The starting design is a nanobody of 123 residues, modelled against the pyrimidine/purine nucleoside phosphorylase of Hydrogenovibrio crunogenus. Its three binding loops rest on a patch of strands and neighbouring loops. Every structure and every effect on binding described here comes from computation, with no experimental measurement.

Target sequence: MSQFENVTVVKAANVYYDGKVSSRTVLFADGSKKTLGLLLPGEYEFGTEAAEIMEMLAGDVDVLLPGETKWQSLSAGESFNVPANSKFGINVKTVADYCCSYID

Starting nanobody: EVQLVESGGRLVRTGGSLRLSCAASGFTAGFFNMGWFRQAPGKEREVVAAIIIALGRATHASFVKGRFTISRDNAKNTVYLQMNSLKPEDTAVYYCAASLVWRPGKLDGFDYWGQGTQVTVSS

Predicted structure:
């Protein structure tokens, strides 16, 4: 089981879609951040400022990546990348758990 | 209209070196991985090396054991395979591939493929 050590966790949650998506921000000593989040079943769209790597920890999702017309199915252990300043769609089929890394 | 174009395959002698290139064009910003695969006559296609484009993290198959190195040039949307200490068993068609997602342990998860470049290693 993977874990983060010696990090700062921001107490306030990030909440989206009436609580169907929520996350916590984790801050690292080198100035980088990640979010650990949960998505309830549903369809969502998210925009990016920085490029992001999304690692699925649990659940089944379909994602529609920028510039693509076909959805990709992902589950635990699988990852995708979203470029900076873009948008992606995600259809959450079962409760999903993720780690998002922000790439500056 | 994503395209991957391999180049650099040729005949080389045992012990020789060769660098393969794969130029990517079209919408490539969403690529997670690019990688090199090979297929020898009568054998199944196998992964040689892959690189996570955003991170630059490379992985190599154990059978190349420090002889091959994948690298990237993001400004040119190109990945390379440096092949050293070549052996006759490295003779194969080498394919460039790209994936939109990373699916560990699933070799057929690559979304885009090049046409291949022939590498032949003579005794």
């Amino acid at each position: 089981m993977s874990q983060f050590e010696n990090v700062t966790v921001v107490k306030a949650a990030n909440v989206y879609y009436d609580g169907k998506v929520s996350s916590r921000t984790v801050l690292f000593a080198d100035g980088s951040k990640k979010t650990l989040g949960l998505l309830l079943p549903g369809e969502y769209e998210f925009g990016t400022e920085a490029a992001e790597i999304m690692e699925m920890l649990a659940g089944d999702v379909d994602v529609l990546l920028p510039g693509e017309t076909k959805w990709q199915s992902l589950s635990a252990g699988e990852s995708f990348n979203v470029p900076a300043n873009s948008k992606f769609g995600i259809n959450v089929k079962t409760v999903a758990d993720y780690c998002c890394s922000y790439i500056d | 209209e994503v395209q991957l174009v391999e180049s650099g395959g040729r005949l080389v002698r045992t012990g020789g070196s060769l660098r393969l290139s794969c130029a990517a064009s079209g919408f490539t910003a969403g690529f997670f991985n690019m990688g090199w695969f090979r297929q020898a006559p009568g054998k199944e296609r196998e992964v040689v090396a892959a690189i996570i484009i955003a991170l630059g993290r490379a992985t190599h198959a154990s059978f190349v054991k420090g002889r091959f190195t994948i690298s990237r040039d993001n400004a040119k949307n190109t990945v390379y395979l440096q092949m050293n200490s070549l052996k006759p068993e490295d003779t194969a068609v080498y394919y460039c591939a790209a994936s939109l997602v990373w699916r560990p342990g699933k070799l057929d998860g690559f979304d885009y493929w090049g046409q291949g470049t022939q590498v032949t290693v003579s005794s």

Residues are numbered sequentially along each chain, without an antibody numbering scheme. In CDR1, Phe32 lies against the target's Ile53, Ser79, Phe80 and Asn81, flanked by the nanobody's Phe27 and Ala29. Leu55 of CDR2 also meets target Ile53. In CDR3, Trp102 forms a backbone-to-backbone hydrogen bond with target Ser79, Val101 covers target Gln72 and Leu74, and Arg103 and Lys106 form salt bridges with target Glu78. Each trial modifies the best design so far, called the template, and is compared with it.

Trial 1 changes Gly30 to Tyr and Arg103 to Tyr. The glycine only grazes target Asn81 and Pro83, while the arginine pairs with target Glu78 and hydrogen-bonds to Gln72 and the backbone of Ser73. The changes are predicted to weaken binding and are dropped. The variant has no reliable placement on the target. Losing the salt bridge could be responsible, as could crowding where a ring replaces glycine.

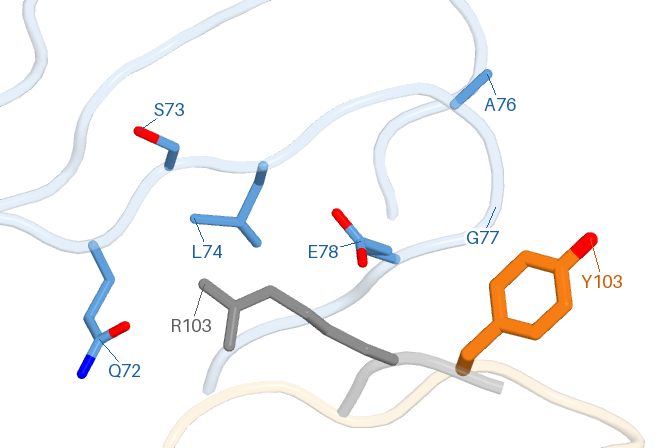
Arg103 to Tyr near target Gln72, Ser73 and Glu78, with the old side chain in gray, the new one in orange and target residues in blue. Here and below, any dashes link polar atoms that lie close in one sampled model; the description keeps to bonds found in a majority of the models.

Trial 2 changes Phe32 to Leu, replacing the ring that rests on target Ile53, Ser79, Phe80 and Asn81. The predicted effect is negative, and the template stays. The new contacts are uncertain, but since leucine is also nonpolar, the result suggests that the site needs the breadth or flatness of the ring as well.

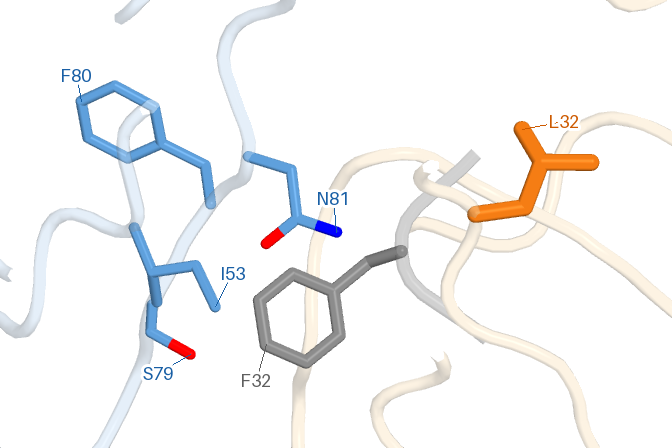
Phe32 to Leu beside target Ile53, Ser79, Phe80 and Asn81.

Trial 3 combines Phe32 to Gln with Arg103 to Asn, altering both the ring beside target Phe80 and a charged partner of target Glu78. This is predicted to impair binding and is set aside. No dependable pose emerges. Nonpolar packing and charge pairing are removed together, so their costs cannot be separated.

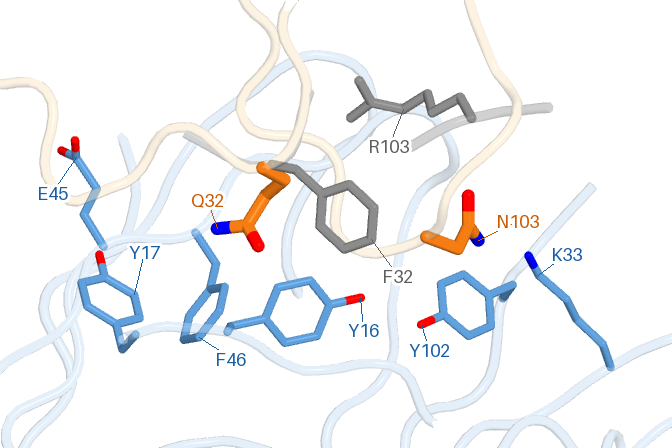
Phe32 to Gln and Arg103 to Asn, with the old binder overlaid on the new pose near target Tyr16, Tyr17, Lys33 and Glu45.

Trial 4 changes Leu55 to Ala and Val101 to His. The leucine touches target Ile53, and the valine touches target Gln72 and Leu74. The pair is predicted to weaken binding, so neither is kept. The nanobody's position becomes uncertain. Alanine may be too short to reach its partner, and a polar imidazole may fit poorly against the target's leucine.

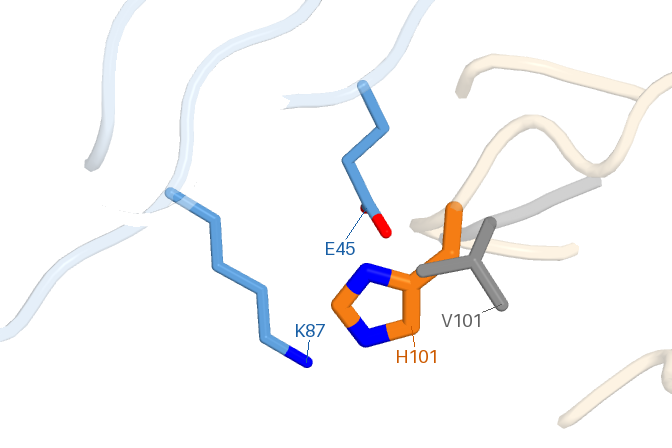
Val101 to His, with the old binder overlaid on the new pose near target Glu45 and Lys87.

Trial 5 changes Phe32 to Tyr and Leu55 to Asn, two residues that share contact with target Ile53. The predicted effect is negative, and the template is unchanged. There is no trustworthy pose to inspect, but both changes bring polar groups toward a hydrocarbon side chain, where they would probably shed water without gaining hydrogen bonds.

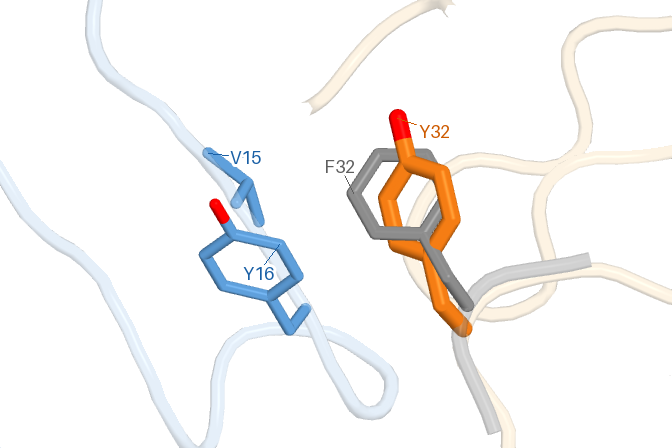
Phe32 to Tyr, with the old binder overlaid on the new pose near target Val15 and Tyr16.

Trial 6 pairs Phe32 to Tyr with Arg103 to Gln. The original residues contact the target around Phe80 and Glu78, respectively. The combination is predicted to impair binding and is discarded, with its placement left in doubt. Glutamine can donate hydrogen bonds but cannot form a salt bridge, and tyrosine needs room for its hydroxyl. Either could account for the loss.

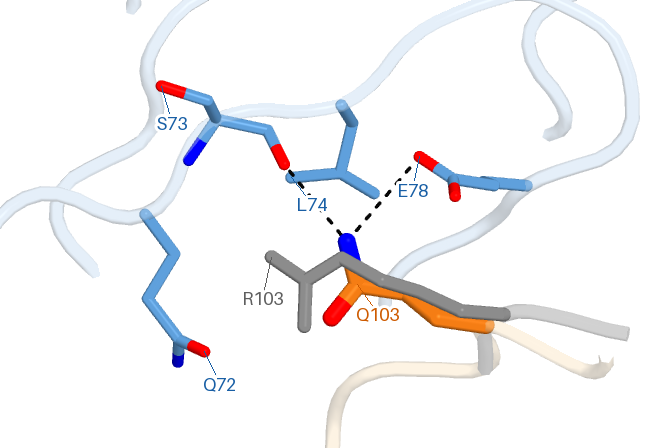
Arg103 to Gln beside target Gln72, Ser73, Leu74 and Glu78.

Trial 7 changes only Phe32 to Asn, at the contact with target Ile53 and Ser79 through Asn81. It is predicted to weaken binding and is not retained. The model cannot place this variant securely. A small amide presumably leaves bare much of the surface that the phenyl ring covers.

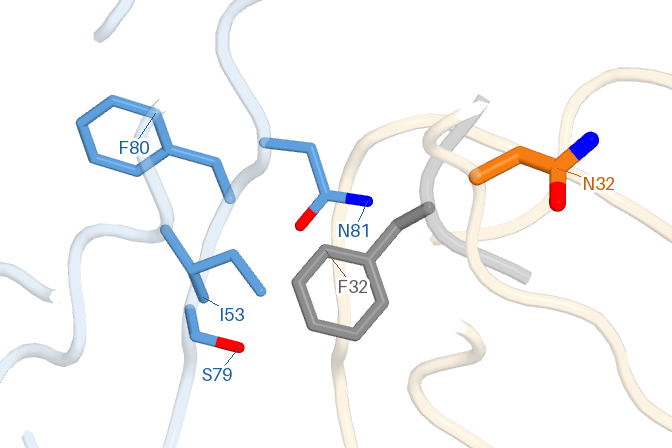
Phe32 to Asn among target Ile53, Ser79, Phe80 and Asn81.

Trial 8 changes Phe32 to Thr and Leu100 to Ile. The ring sits against target Ile53 and Phe80, and the leucine against target Glu68. The predicted effect is negative, and the template stands. No reliable contacts can be assigned. Given trials 2 and 7, losing the ring could be enough, so little can be concluded about Ile100.

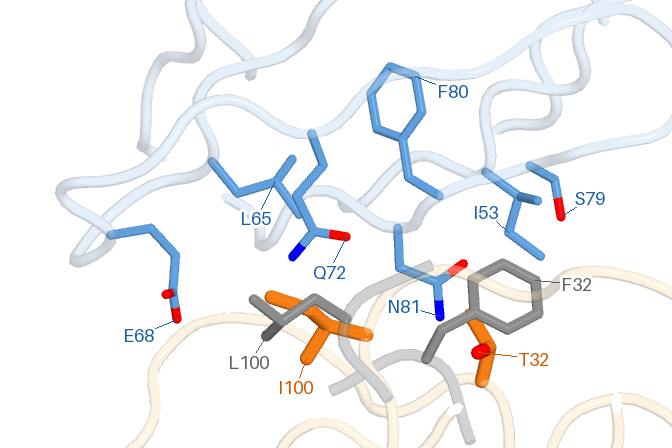
Leu100 to Ile and Phe32 to Thr, with target Ile53, Leu65, Glu68 and Phe80.

Trial 9 changes Trp102 to Lys. The tryptophan lies against target Ser79, and their backbones share a hydrogen bond. The change is predicted to impair binding and is dropped. The pose is too uncertain to explain why, although another positive charge near the nanobody's Arg103 and Lys106 might unsettle the loop.

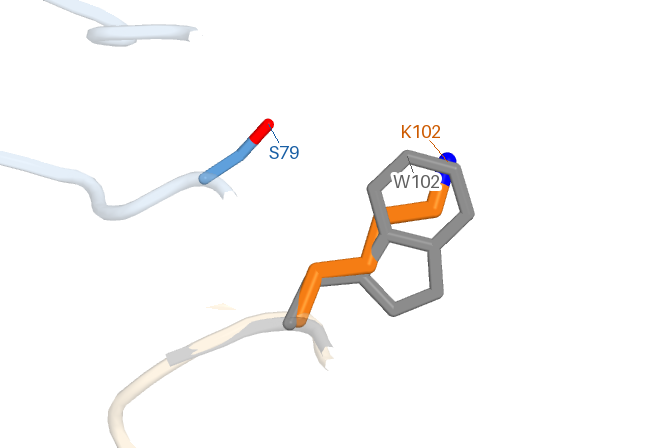
Trp102 to Lys beside target Ser79.

Trial 10 changes Phe31 to Ile and Trp102 to Tyr. The phenylalanine only brushes target Asn81, while the tryptophan pairs with target Ser79. Predicted binding is about the same, and the template is kept. Both new residues preserve the old contacts. The nanobody's Thr28 now meets target Pro66 and Gly67, and its Ala29 gains a backbone hydrogen bond to that proline, but its Arg103 loses the salt bridge to target Glu78. These shifts may offset each other.

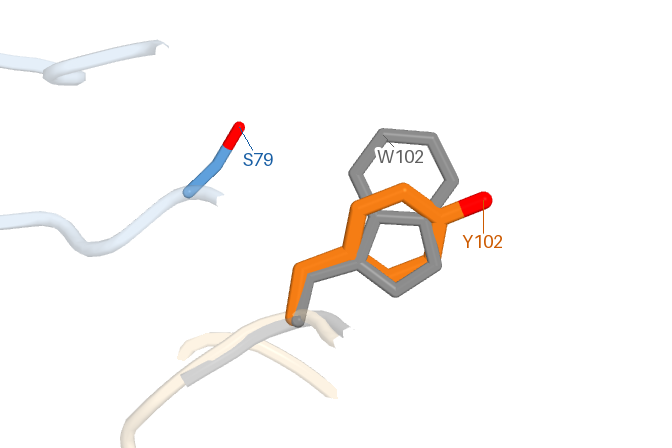
Trp102 to Tyr beside target Ser79.

Trial 11 combines Gly30 to Asn with Trp102 to Tyr. The glycine makes only glancing contact with target Asn81 and Pro83, and the tryptophan lies along target Ser79. The pair is predicted to strengthen binding greatly, and this variant becomes the template. Asn30 rests against target Leu65 and hydrogen-bonds to target Glu68 and the backbone of Pro66. Tyr102 keeps the tryptophan's contacts, and Leu55 now also reaches target Ile103. A short amide linking CDR1 to the target loop is a plausible source of the gain, since Tyr102 also appears in the neutral trial 10, but Asn30 is not tested alone.

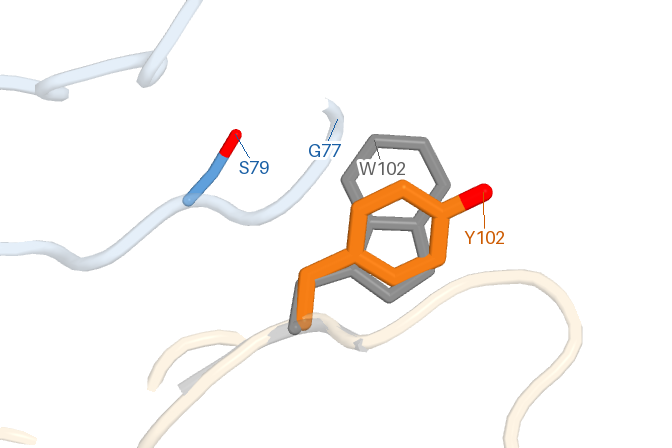
Trp102 to Tyr with target Gly77 and Ser79.

Trial 12 changes Val101 to Ile, at the contact with target Gln72 and Leu74. The predicted effect is slightly positive, and the change is carried forward. Ile101 touches the same partners, while the nanobody's Arg103 loses its hydrogen bond to target Gln72. Isoleucine keeps valine's branched shape and adds a carbon, which probably fills the space a little better.

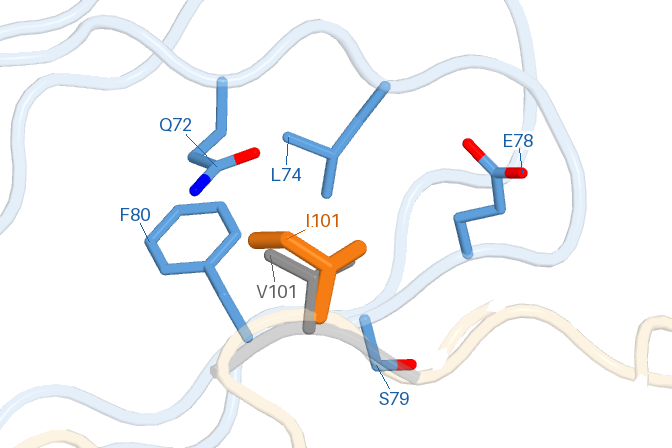
Val101 to Ile near target Gln72, Leu74 and Phe80.

Trial 13 changes Leu100 to Tyr and Arg103 to His. In this template the leucine touches target Leu65, and the arginine binds target Glu78 and the backbone of Ser73. The changes are predicted to weaken binding greatly and are discarded. Tyr100 keeps the leucine's contact and hydrogen-bonds to target Glu68, but the nanobody's Asn30 loses its own bond to that glutamate. His103 makes only a hydrogen bond to target Glu78, Lys106 loses its salt bridge there, and Phe32 slips off target Asn81. The new hydrogen bonds apparently fail to repay the interactions lost.

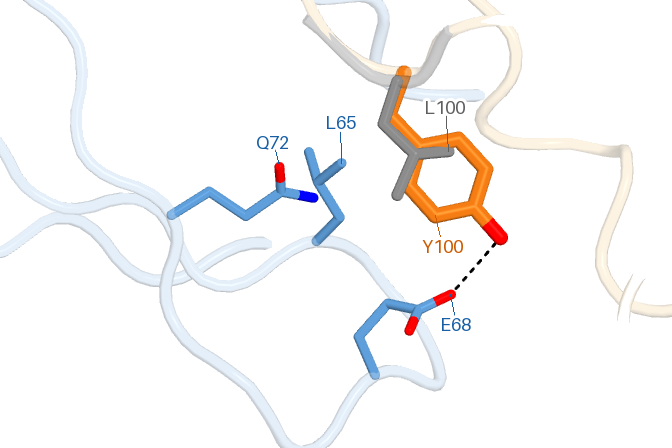
Leu100 to Tyr beside target Leu65, Glu68 and Gln72.

Trial 14 changes Tyr102 to Leu and Pro104 to Arg. The tyrosine pairs with target Ser79, and the proline rests on target Gly77 and Glu78. The predicted effect is roughly neutral, so the template stays. Leu102 preserves the tyrosine's contacts, and Arg104 hydrogen-bonds to target Ser75, the backbone of Ala76 and, through its own backbone, Glu78. Among other shifts, Arg103 regains its bond to target Gln72, while Lys106 loses its salt bridge. The loop seems to trade one set of polar contacts for another of similar worth.

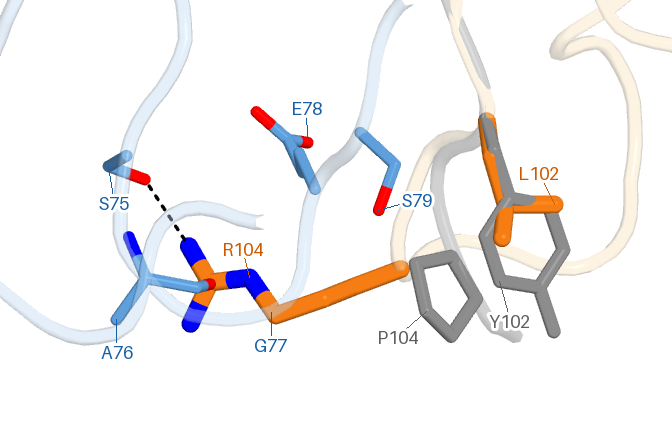
Pro104 to Arg and Tyr102 to Leu along target Ser75 through Ser79.

Trial 15 changes Phe27 to Arg and Tyr102 to Asn. The phenylalanine touches target Pro66, and the tyrosine lies along target Ser79. Together they are predicted to improve binding slightly, and both enter the template. Arg27 lies across target Gly67 and Glu68, hydrogen-bonding to the backbone of the first and forming a salt bridge with the second. Asn102 keeps the tyrosine's contacts, while Pro104 leaves target Gly77. The added charge pair is a likely benefit, though the two changes are not separated.

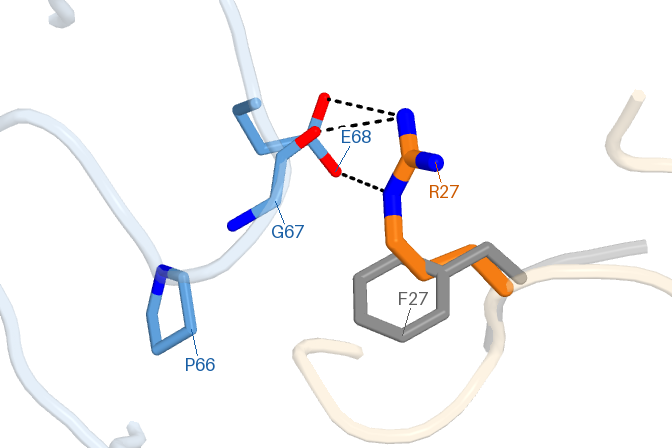
Phe27 to Arg beside target Pro66, Gly67 and Glu68.

Trial 16 changes Ala29 to Leu and Asn102 to Tyr. The alanine sits against target Pro83 and hydrogen-bonds through its backbone to target Asn81, while Asn102 pairs with target Ser79. The predicted effect is strongly negative, and neither change is kept. Tyr102 holds the same contacts, but Leu29 finds no stable partner. CDR1 rearranges: Phe31 now meets target Ala51 and Asn81, Arg27 loses its salt bridge, and Asn30 leaves target Leu65. Because earlier templates accommodate Tyr102, the likelier cause is that leucine is too bulky for the alanine's place.

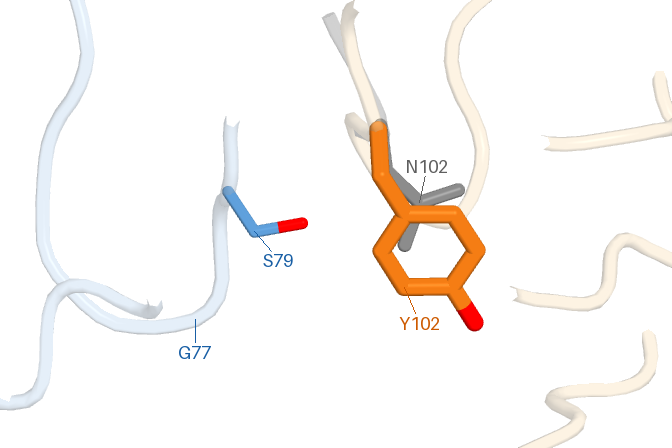
Asn102 to Tyr with target Gly77 and Ser79.

Trial 17 pairs Ala29 to Leu with Asn102 to Ser, again altering the contacts with target Asn81 and Pro83 and with target Ser79. This is predicted to impair binding severely, and the template stands. Ser102 retains the backbone hydrogen bond but loses the packing. Leu29 is again disengaged, and Arg27 and Asn30 suffer the same losses. Seeing this pattern with two different residues at position 102 adds to the case that Leu29 displaces CDR1.

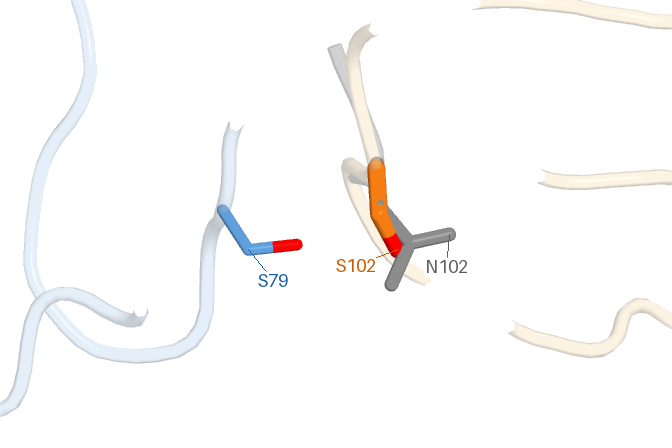
Asn102 to Ser beside target Ser79.

Trial 18 changes Ile101 to Thr, where the isoleucine covers target Gln72 and Leu74. The change is predicted to weaken binding greatly and is dropped. No convincing pose remains. Threonine is shaped much like valine, which serves here in earlier templates, so its polar hydroxyl is a likelier problem than its size.

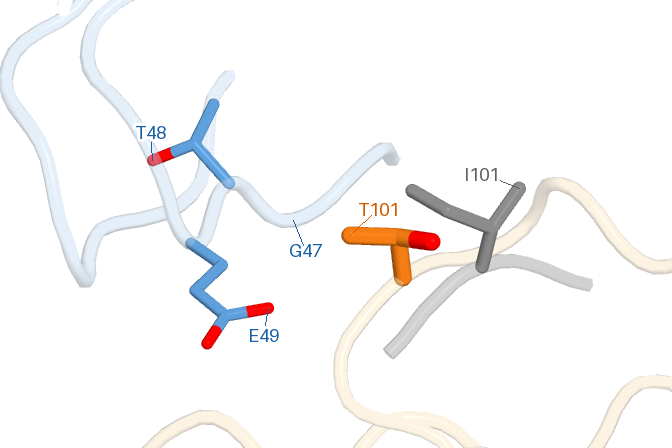
Ile101 to Thr, with the old binder overlaid on the new pose near target Gly47, Thr48 and Glu49.

Trial 19 changes Phe32 to Asn and Pro104 to Leu. The ring still contacts target Ile53 and Ser79 through Asn81, and the proline touches target Glu78. The predicted effect is strongly negative, and the variant is set aside. Its placement is unreliable. Removing proline may loosen CDR3, but trial 7 suggests that losing the ring is harmful in itself.

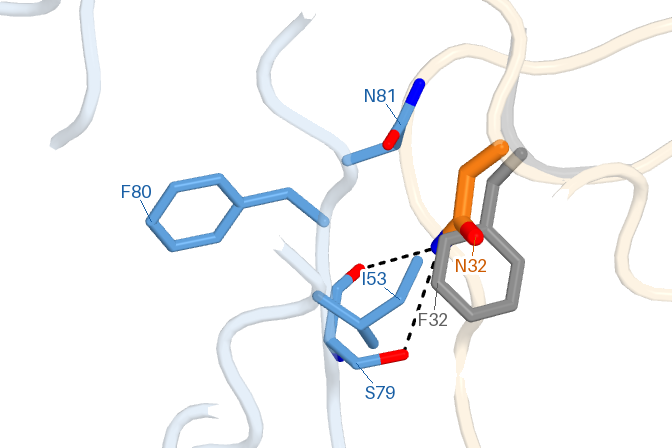
Phe32 to Asn with target Ile53, Ser79, Phe80 and Asn81.

The best design overall is the template from trial 15. It differs from the start by Phe27 to Arg, Gly30 to Asn, Val101 to Ile and Trp102 to Asn. Together these changes are predicted to strengthen binding greatly, and the interface is modelled with confidence.

Final nanobody: EVQLVESGGRLVRTGGSLRLSCAASGRTANFFNMGWFRQAPGKEREVVAAIIIALGRATHASFVKGRFTISRDNAKNTVYLQMNSLKPEDTAVYYCAASLINRPGKLDGFDYWGQGTQVTVSS

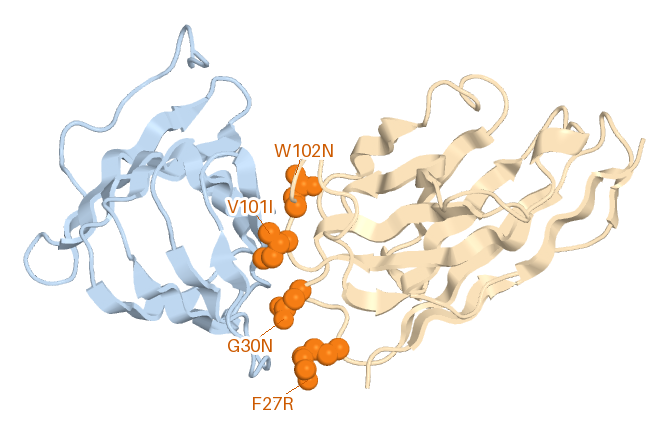
The whole final complex, with the target in pale blue, the nanobody in pale orange and the side chains that differ from the start as orange spheres.

For this target, the predictions favor a nonpolar centre with polar contacts on either side. The centre calls for phenylalanine at nanobody position 32, against target Ile53 and Phe80, and a branched hydrocarbon at 101, preferably isoleucine, against target Leu74. The nanobody's Leu55 and Leu100 add packing, although neither is tested alone. On one side, a small residue at 29 appears to let Asn30 and Arg27 engage the target loop from Leu65 to Glu68. On the other, Arg103 and Lys106 supply positive charge to target Glu78. Position 102 seems to work mainly through its backbone bond to target Ser79, and accommodates tryptophan, tyrosine, leucine or asparagine.

The predictions disfavor replacing the ring at 32, putting a polar residue at 101 or placing lysine at 102. On the evidence of paired changes, they also disfavor added bulk at 29 and the loss of arginine at 103. New polar contacts look most useful when they leave the existing bonds to the target's Glu68 and Glu78 intact.